Scientist: The target is a nuclear transport factor 2 family protein from Mucilaginibacter: MIDQHLTDRNKALVRSFYEGGTDSEAKAYGEIFLPEFEVTAPNYLPWGGTSNLQAYLDDVLHQVTAVLDFKRCEIISLVGENEHIIILINIALVGTADRINISEHWTIKDNKALSLWVAYFEPEALMQLIAKNAAAAV

The starting binder is a nanobody: EVQLVESGGGLVQAGGSLRLFCAASGFTFSKSIMAWLRQAPGKRREWVALILPSGFKFYADSVKDRFTISRDNAKNTVSLQMNSLKPEDTAIYFCARTRLGEPALWGQGTQVTVSS

Here is the predicted structure of the unmutated complex.
């Protein structure tokens, strides 16, 4: 059974993660994520596997934003059913004209993110940029 | 504290082979990008090979098809098999842990000298 009011509220929350309006860093994190939050990404990525909230904030986001340009991100679709919200984005690769589609699957509980599961469509260009940036860091 | 300890360097004739090892500790090895880089006398340090947590491997053009990077997540080790060595491969070789958006951390290095 779909609760349309809950679904719409959760969709609005997830949309805000991509369209800005972020509060201060400390307040924003405590207001966005449950302490038990986990993110899951494909194992072939440097941030792959399942990461807890601390690792997400301290490690995963730093690596992700080094190669994915959230200033050049478009929402293709946003759908949901109750606590489960799926957002499909098209996002630019940092420093390039290349773009990638990413499906991000959120679970929202008590108006906060409980989990994120991420799928990358045709990741070859991303993998090449990762290798280039990792090599440049040495 | 992060520690990277290279071993296996030495003197070898051109055309020969050598295998380098790196023992890693102080970080989550299985989730880290690991790399080999080298520095020849009078030259800047350059990357040689990279290996992602998944096992995907990347090589500099100068060593492609001659060098093979590998990792053992159970033992926290990275190795570099170097075949068909040339005098131009003479350098100090460093094992590194890289993290996107941050400078790499590397060890003390091991000397490889390739004689003609």
């Amino acid at each position: 059974m779909i609760d349309q009011h809950l679904t719409d509220r959760n969709k609005a929350l997830v949309r805000s993660f991509y369209e800005g309006g972020t509060d201060s860093e400390a307040k924003a994190y405590g207001e966005i994520f449950l302490p038990e939050f986990e993110v899951t990404a494909p194992n072939y990525l440097p941030w792959g596997g399942t990461s807890n909230l601390q690792a997400y904030l301290d490690d995963v986001l730093h690596q992700v934003t080094a190669v994915l340009d959230f200033k050049r991100c478009e929402i293709i679709s946003l759908v949901g059913e109750n606590e489960h919200i799926i957002i499909l984005i098209n996002i630019a690769l940092v420093g390039t004209a290349d773009r990638i589609n990413i499906s991000e699957h959120w679970t929202i509980k008590d108006n906060k993110a409980l989990s994120l599961w991420v799928a990358y469509f045709e990741p070859e260009a991303l993998m090449q940029l990762i290798a280039k940036n990792a090599a440049a860091a040495v | 504290e992060v520690q990277l300890v290279e071993s296996g360097g030495g003197l070898v004739q051109a055309g020969g082979s050598l295998r380098l090892f790196c023992a890693a500790s102080g970080f989550t090895f299985s989730k880290s990008i690991m790399a080999w880089l080298r520095q020849a006398p009078g030259k800047r340090r350059e990357w040689v090979a990279l290996i992602l947590p998944s096992g995907f491997k990347f090589y500099a053009d100068s060593v492609k098809d001659r060098f093979t990077i590998s990792r053992d997540n159970a033992k926290n080790t990275v190795s570099l098999q170097m075949n068909s060595l040339k005098p131009e491969d003479t350098a100090i070789y460093f094992c590194a842990r890289t993290r996107l958006g941050e400078p790499a951390l590397w060890g003390q290095g091991t000397q490889v000298t390739v004689s003609s």

With each chain numbered sequentially, where is the site?

Colleague: It spans the target's helical residues from Asp59 to Ala66 and from Glu124 to Ala135, plus loop residues around Tyr44 and Pro46, and Val138. All structures and binding effects here are computed, not measured.

Scientist: What do the binder substitutions Ile33Phe, Phe56Tyr and Thr98Ser do together?

Colleague: The variant is predicted to bind much more weakly, with no reliable placement. In the starting design, CDR1's Ile33 meets target Pro46 and Ala134, CDR2's Phe56 meets Met127, and CDR3's Thr98 grazes Ala134 and Val138. A ring at 33 may crowd the interface, but nothing isolates it.

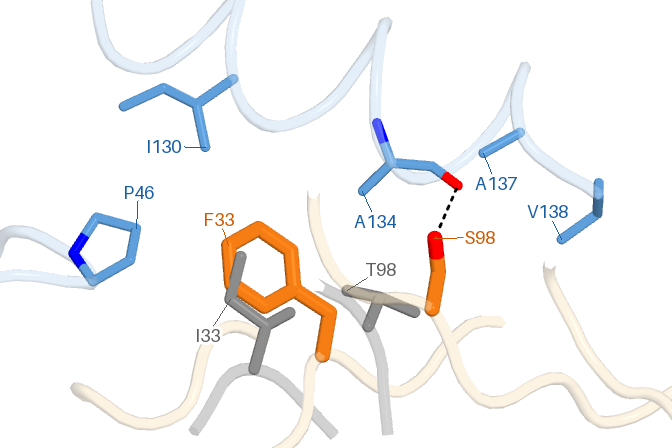
Ile33Phe and Thr98Ser near target Pro46, Ala134 and Val138, with old side chains gray, new ones orange and target residues blue. In every panel, a dashed line is a polar contact in that particular model; only those that persist from model to model count as bonds in the text.

Scientist: How about Phe56Tyr, Phe58Leu and Leu100Tyr?

Colleague: This one is predicted to bind more tightly and becomes the incumbent, the design subsequent variants build on. In CDR2, Tyr56 adds target Gln128 and Ala131 to Met127, while Leu58 keeps Ala131 and adds Lys132. In CDR3, Tyr100 keeps Gln63 but trades Ile130, Asn133 and Ala134 for His62 and Ala66. Binder Leu52 also gains Ile130 and Ala131. Closer packing along the helices may explain it, though no single substitution can take credit.

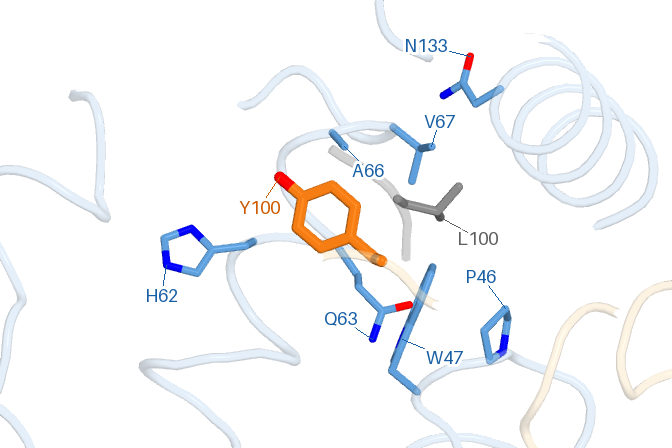
Leu100Tyr beside target His62, Gln63 and Ala66.

Scientist: And Ile33Gln, Leu52Phe and Tyr100Ser?

Colleague: Predicted binding is far weaker, and the pose is uncertain. Leu52, in CDR2, normally nestles against target Met127, Ile130 and Ala131. Enlarging it, making 33 polar and removing the ring at 100 could each disturb the packing.

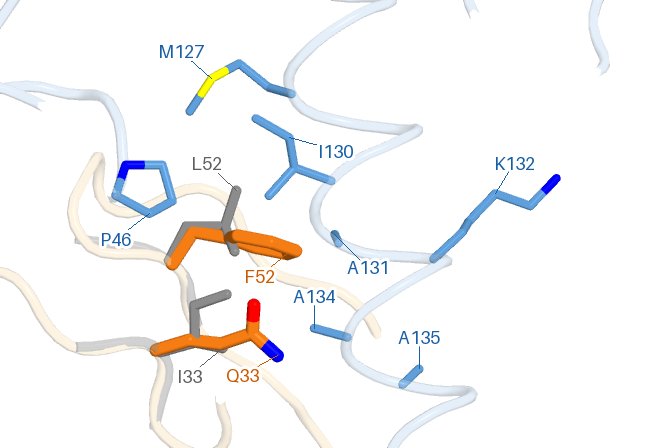
Leu52Phe and Ile33Gln, overlaid on the earlier pose, near target Pro46, Met127, Ile130 and Ala131.

Scientist: What does Leu50Ala do alone?

Colleague: It is predicted to bind much more weakly. CDR2's Leu50 covers target Ala131, Ala134 and Ala135, whereas alanine only brushes Ala131. Binder Thr98 loses Val138, although Tyr56 gains a hydrogen bond to Glu124. Those small target alanines probably need the binder to supply hydrophobic bulk.

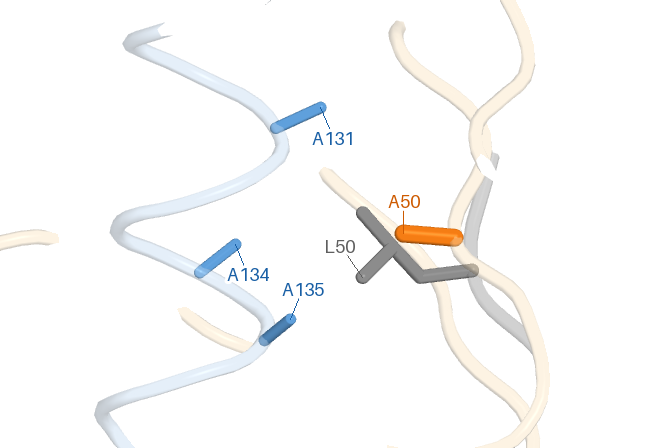
Leu50Ala facing target Ala131, Ala134 and Ala135.

Scientist: What about Ser54Gly?

Colleague: That variant is predicted to bind much more tightly, and it is the new incumbent. Ser54 in CDR2 rests against target Tyr44, while Gly54 forms a backbone-to-backbone hydrogen bond with it. Having no side chain, glycine probably lets the loop approach or bend enough to pair.

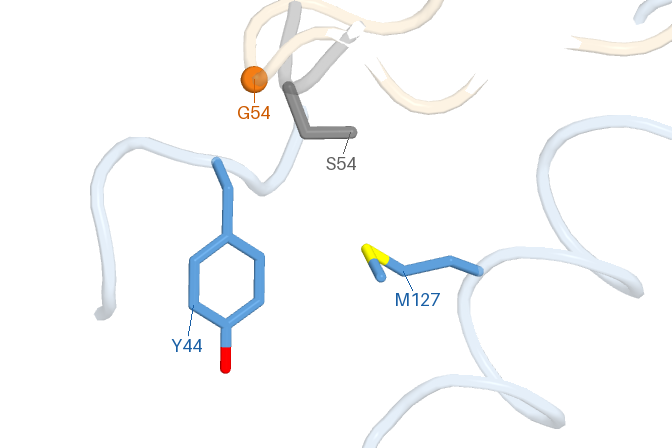
Ser54Gly with target Tyr44 and Met127.

Scientist: And next door, Pro53Asp?

Colleague: Weaker binding is predicted. Pro53 sits against target Pro46, but aspartate hardly reaches it or Leu45. Binder Ile33 loses Pro46, Leu52 loses Met127, and Lys31 loses its hydrogen bond to Gly48's backbone, although the Tyr56 bond to Glu124 appears. Proline may both brace CDR2 and suit this nonpolar spot better than a charge.

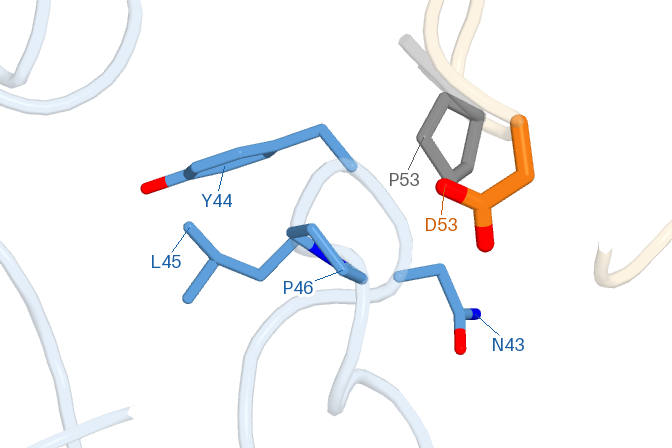
Pro53Asp beside target Leu45 and Pro46.

Scientist: How does Leu58Ile fare?

Colleague: Predicted binding is essentially unchanged, so Leu58 stays. Both isomers touch target Ala131 and Lys132, suggesting that branching matters little here.

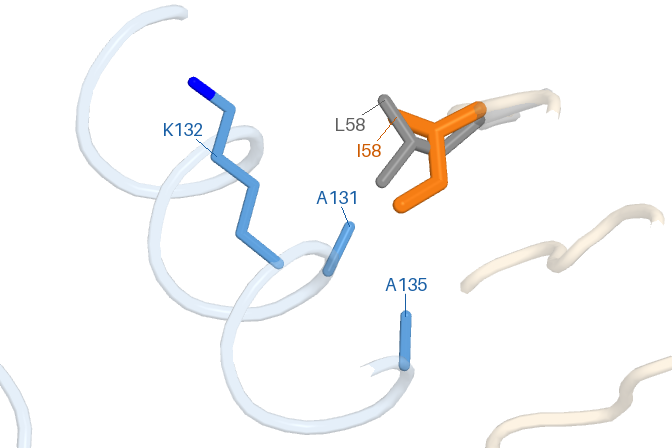
Leu58Ile near target Ala131 and Lys132.

Scientist: Take Leu50Ser, Pro53Phe and Gly54Ser together.

Colleague: They are predicted to bind far more weakly, without a dependable pose. Serine at 50 gives up hydrophobic bulk over the target's alanines, phenylalanine replaces the proline facing Pro46, and 54 reverts to serine. Their separate shares are unknown.

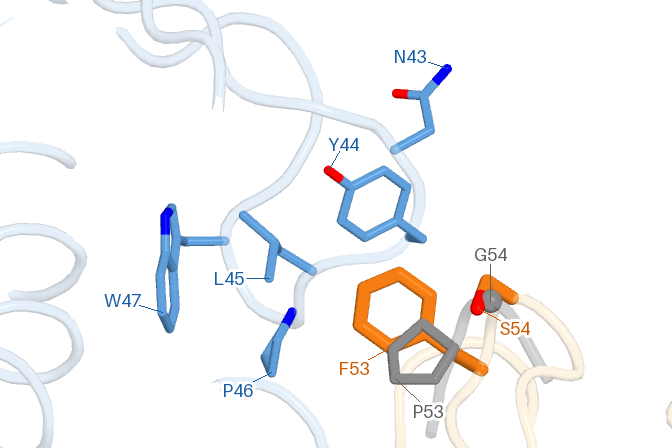
Pro53Phe and Gly54Ser by target Tyr44, Leu45 and Pro46.

Scientist: What of Leu50Met, Leu52Ser and Tyr100Phe?

Colleague: Again the prediction is much weaker binding, with the placement unresolved. Serine may leave a gap beside target Met127 and Ile130. Methionine over the alanines and phenylalanine by His62 are milder changes, but cannot be judged individually.

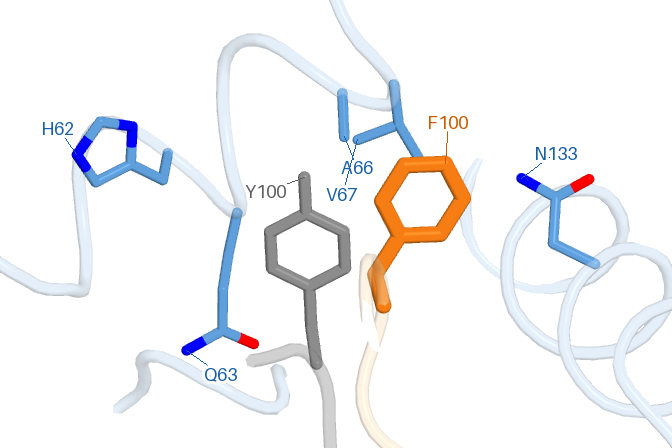
Tyr100Phe near target His62, Gln63 and Ala66.

Scientist: And Leu52Phe, Leu58Ile and Thr98Arg?

Colleague: This combination is predicted to bind much more weakly, and its pose is doubtful. Ile58 is neutral alone, so suspicion falls on the ring at 52, facing target Ile130 and Ala131, or the long, charged arginine where Thr98 meets Val138.

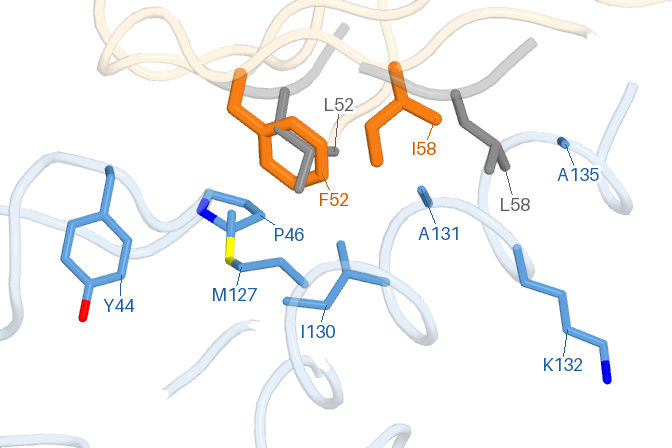
Leu52Phe and Leu58Ile near target Met127, Ile130, Ala131 and Lys132.

Scientist: What happens with Leu58Trp?

Colleague: It is predicted to bind more weakly. Tryptophan keeps target Ala131 but exchanges Lys132 for Gln128, and the hydrogen bonds from binder Lys31 to Gly48 and Gly54 to Tyr44 disappear. The large indole may nudge the binder away from that target loop.

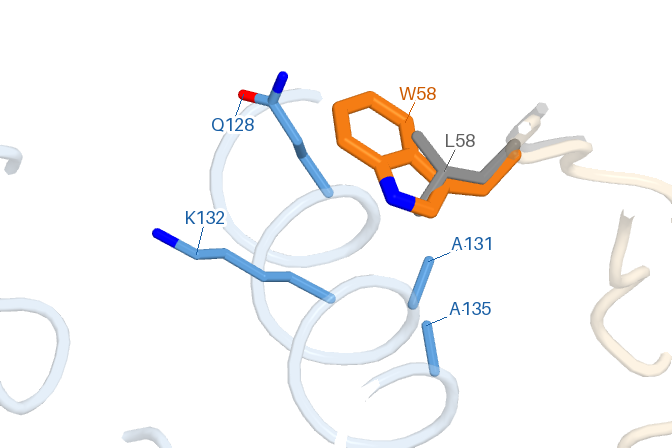
Leu58Trp with target Gln128, Ala131 and Lys132.

Scientist: How about Leu50Ile, Pro53Leu and Tyr56Gly?

Colleague: Binding is predicted to be far weaker, and no trustworthy pose emerges. Glycine removes a ring that, in the incumbent, lies along target Glu124, Met127, Gln128 and Ala131. Reshaping the side chains facing the alanines and Pro46 may also contribute.

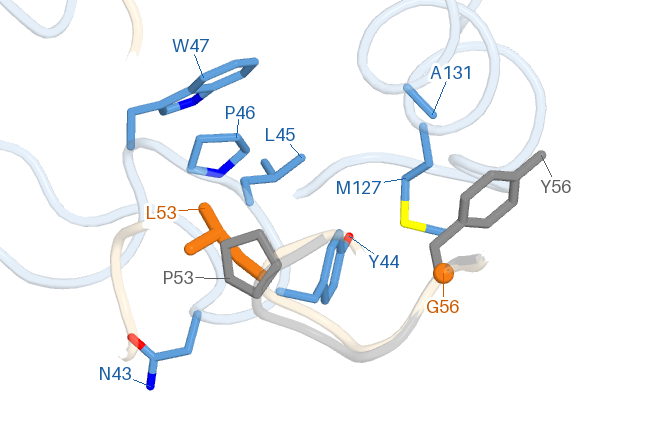
Pro53Leu and Tyr56Gly, superimposed on the earlier pose, near target Pro46, Met127 and Ala131.

Scientist: And Gly54Phe by itself?

Colleague: The variant is predicted to bind much more weakly. Its ring touches target Asn43 and Tyr44, but the backbone hydrogen bond goes, and binder Pro53 loses Pro46. Tyr56's new bond to Glu124 does not compensate. As with serine, a side chain here seems to obstruct the close approach.

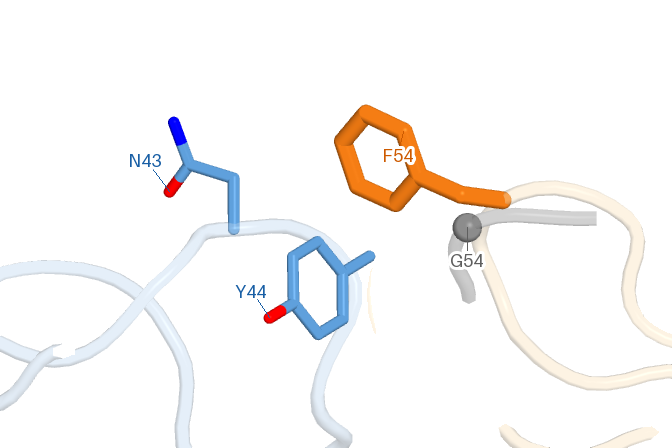
Gly54Phe beside target Asn43 and Tyr44.

Scientist: What do Leu58Tyr, Thr98Ile and Gly101Asn give?

Colleague: About the same predicted binding, so the incumbent stands. Tyr58 adds target Ala135 to Ala131 and Lys132, and Ile98 adds Ala134 to Val138. Neither residue at 101, in CDR3, makes steady contact. Gly54 loses its bond to Tyr44, perhaps offsetting the extra packing.

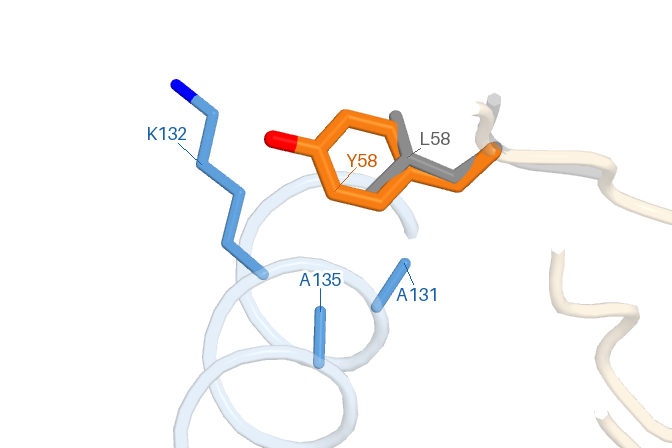
Leu58Tyr facing target Ala131, Lys132 and Ala135.

Scientist: And Leu50Phe, Gly54Val and Tyr56His?

Colleague: Much weaker binding is expected, with no credible placement. Valine may obstruct the pairing with target Tyr44, phenylalanine may crowd the alanines, and histidine offers Met127 a smaller, more polar ring. Any of these could be responsible.

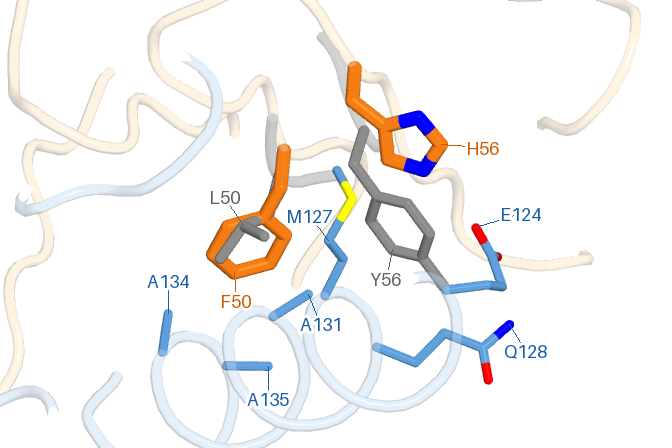
Tyr56His and Leu50Phe along the target helix from Glu124 to Ala135.

Scientist: What does Tyr56Phe do?

Colleague: It leaves predicted binding about level, and Tyr56 is retained. Phenylalanine touches the same target residues, Glu124, Met127, Gln128 and Ala131, so the hydroxyl appears dispensable.

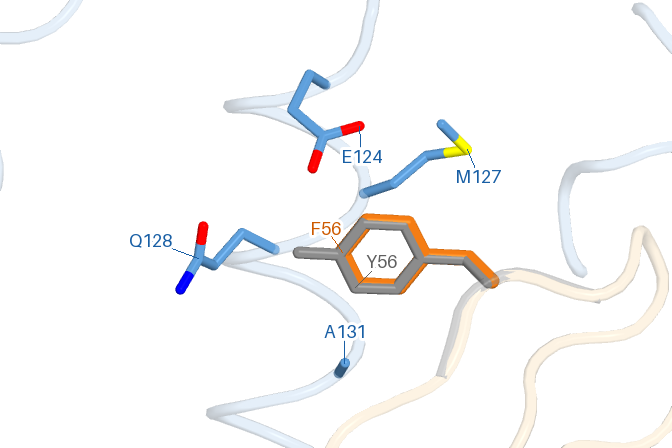
Tyr56Phe with target Glu124, Met127, Gln128 and Ala131.

Scientist: How do Ile33Val, Leu52Arg and Leu58Ala fare?

Colleague: Together they are predicted to bind far more weakly, with an unreliable pose. Arginine brings charge toward hydrophobic target Met127 and Ile130, while the shorter side chains may loosen contact with Pro46 and Lys132. The causes cannot be separated.

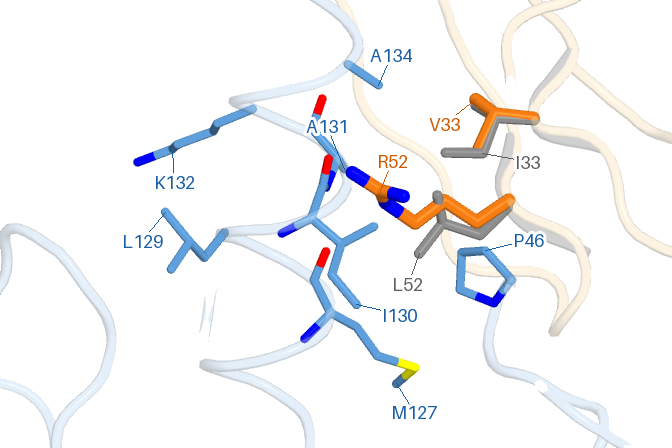
Leu52Arg and Ile33Val, overlaid on the earlier pose, near target Pro46, Met127 and Ile130.

Scientist: And Leu52Trp, Pro53Gly and Gly54Val?

Colleague: This variant, too, is predicted to bind much more weakly, its position uncertain. It adds bulk facing target Ile130, removes the proline against Pro46 and puts a side chain beside Tyr44, plausibly distorting CDR2 as a whole.

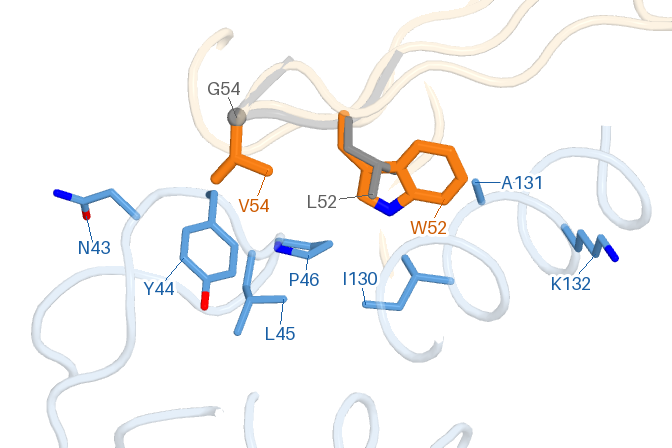
Leu52Trp and Gly54Val, superimposed on the earlier pose, near target Tyr44, Pro46 and Ile130.

Scientist: Which design is best overall?

Colleague: The one carrying Ser54Gly, Phe56Tyr, Phe58Leu and Leu100Tyr. It has a confidently modelled interface and is predicted to bind much more tightly than the start. Its sequence is: EVQLVESGGGLVQAGGSLRLFCAASGFTFSKSIMAWLRQAPGKRREWVALILPGGYKLYADSVKDRFTISRDNAKNTVSLQMNSLKPEDTAIYFCARTRYGEPALWGQGTQVTVSS

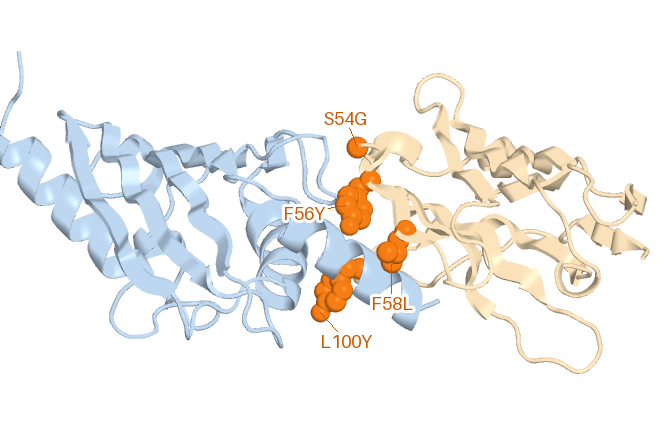
The final complex, with the target pale blue, the binder pale orange and side chains that differ from the start as orange spheres.

Scientist: So what does this target want from a binder?

Colleague: The predictions favor a snug, mostly hydrophobic CDR2. Substitutions made alone support leucine at 50 over the target's alanines, proline at 53 against Pro46, and glycine at 54 for backbone pairing with Tyr44. Position 56 accepts tyrosine or phenylalanine, and 58 leucine or isoleucine.

Binder Ile33, Leu52, Thr98 and Tyr100 also carry the interface, though they only change in combinations, so their needs are less certain. Never varied are Lys31, bonded to target Gly48, Arg99, in a salt bridge with Asp59, and framework Leu37 and Trp47, against Val138.

The predictions disfavor shrinking 50, or placing aspartate at 53, a side chain at 54 or tryptophan at 58. Every combination that replaces Ile33 or Leu52 also has much weaker predicted binding, so both are best kept.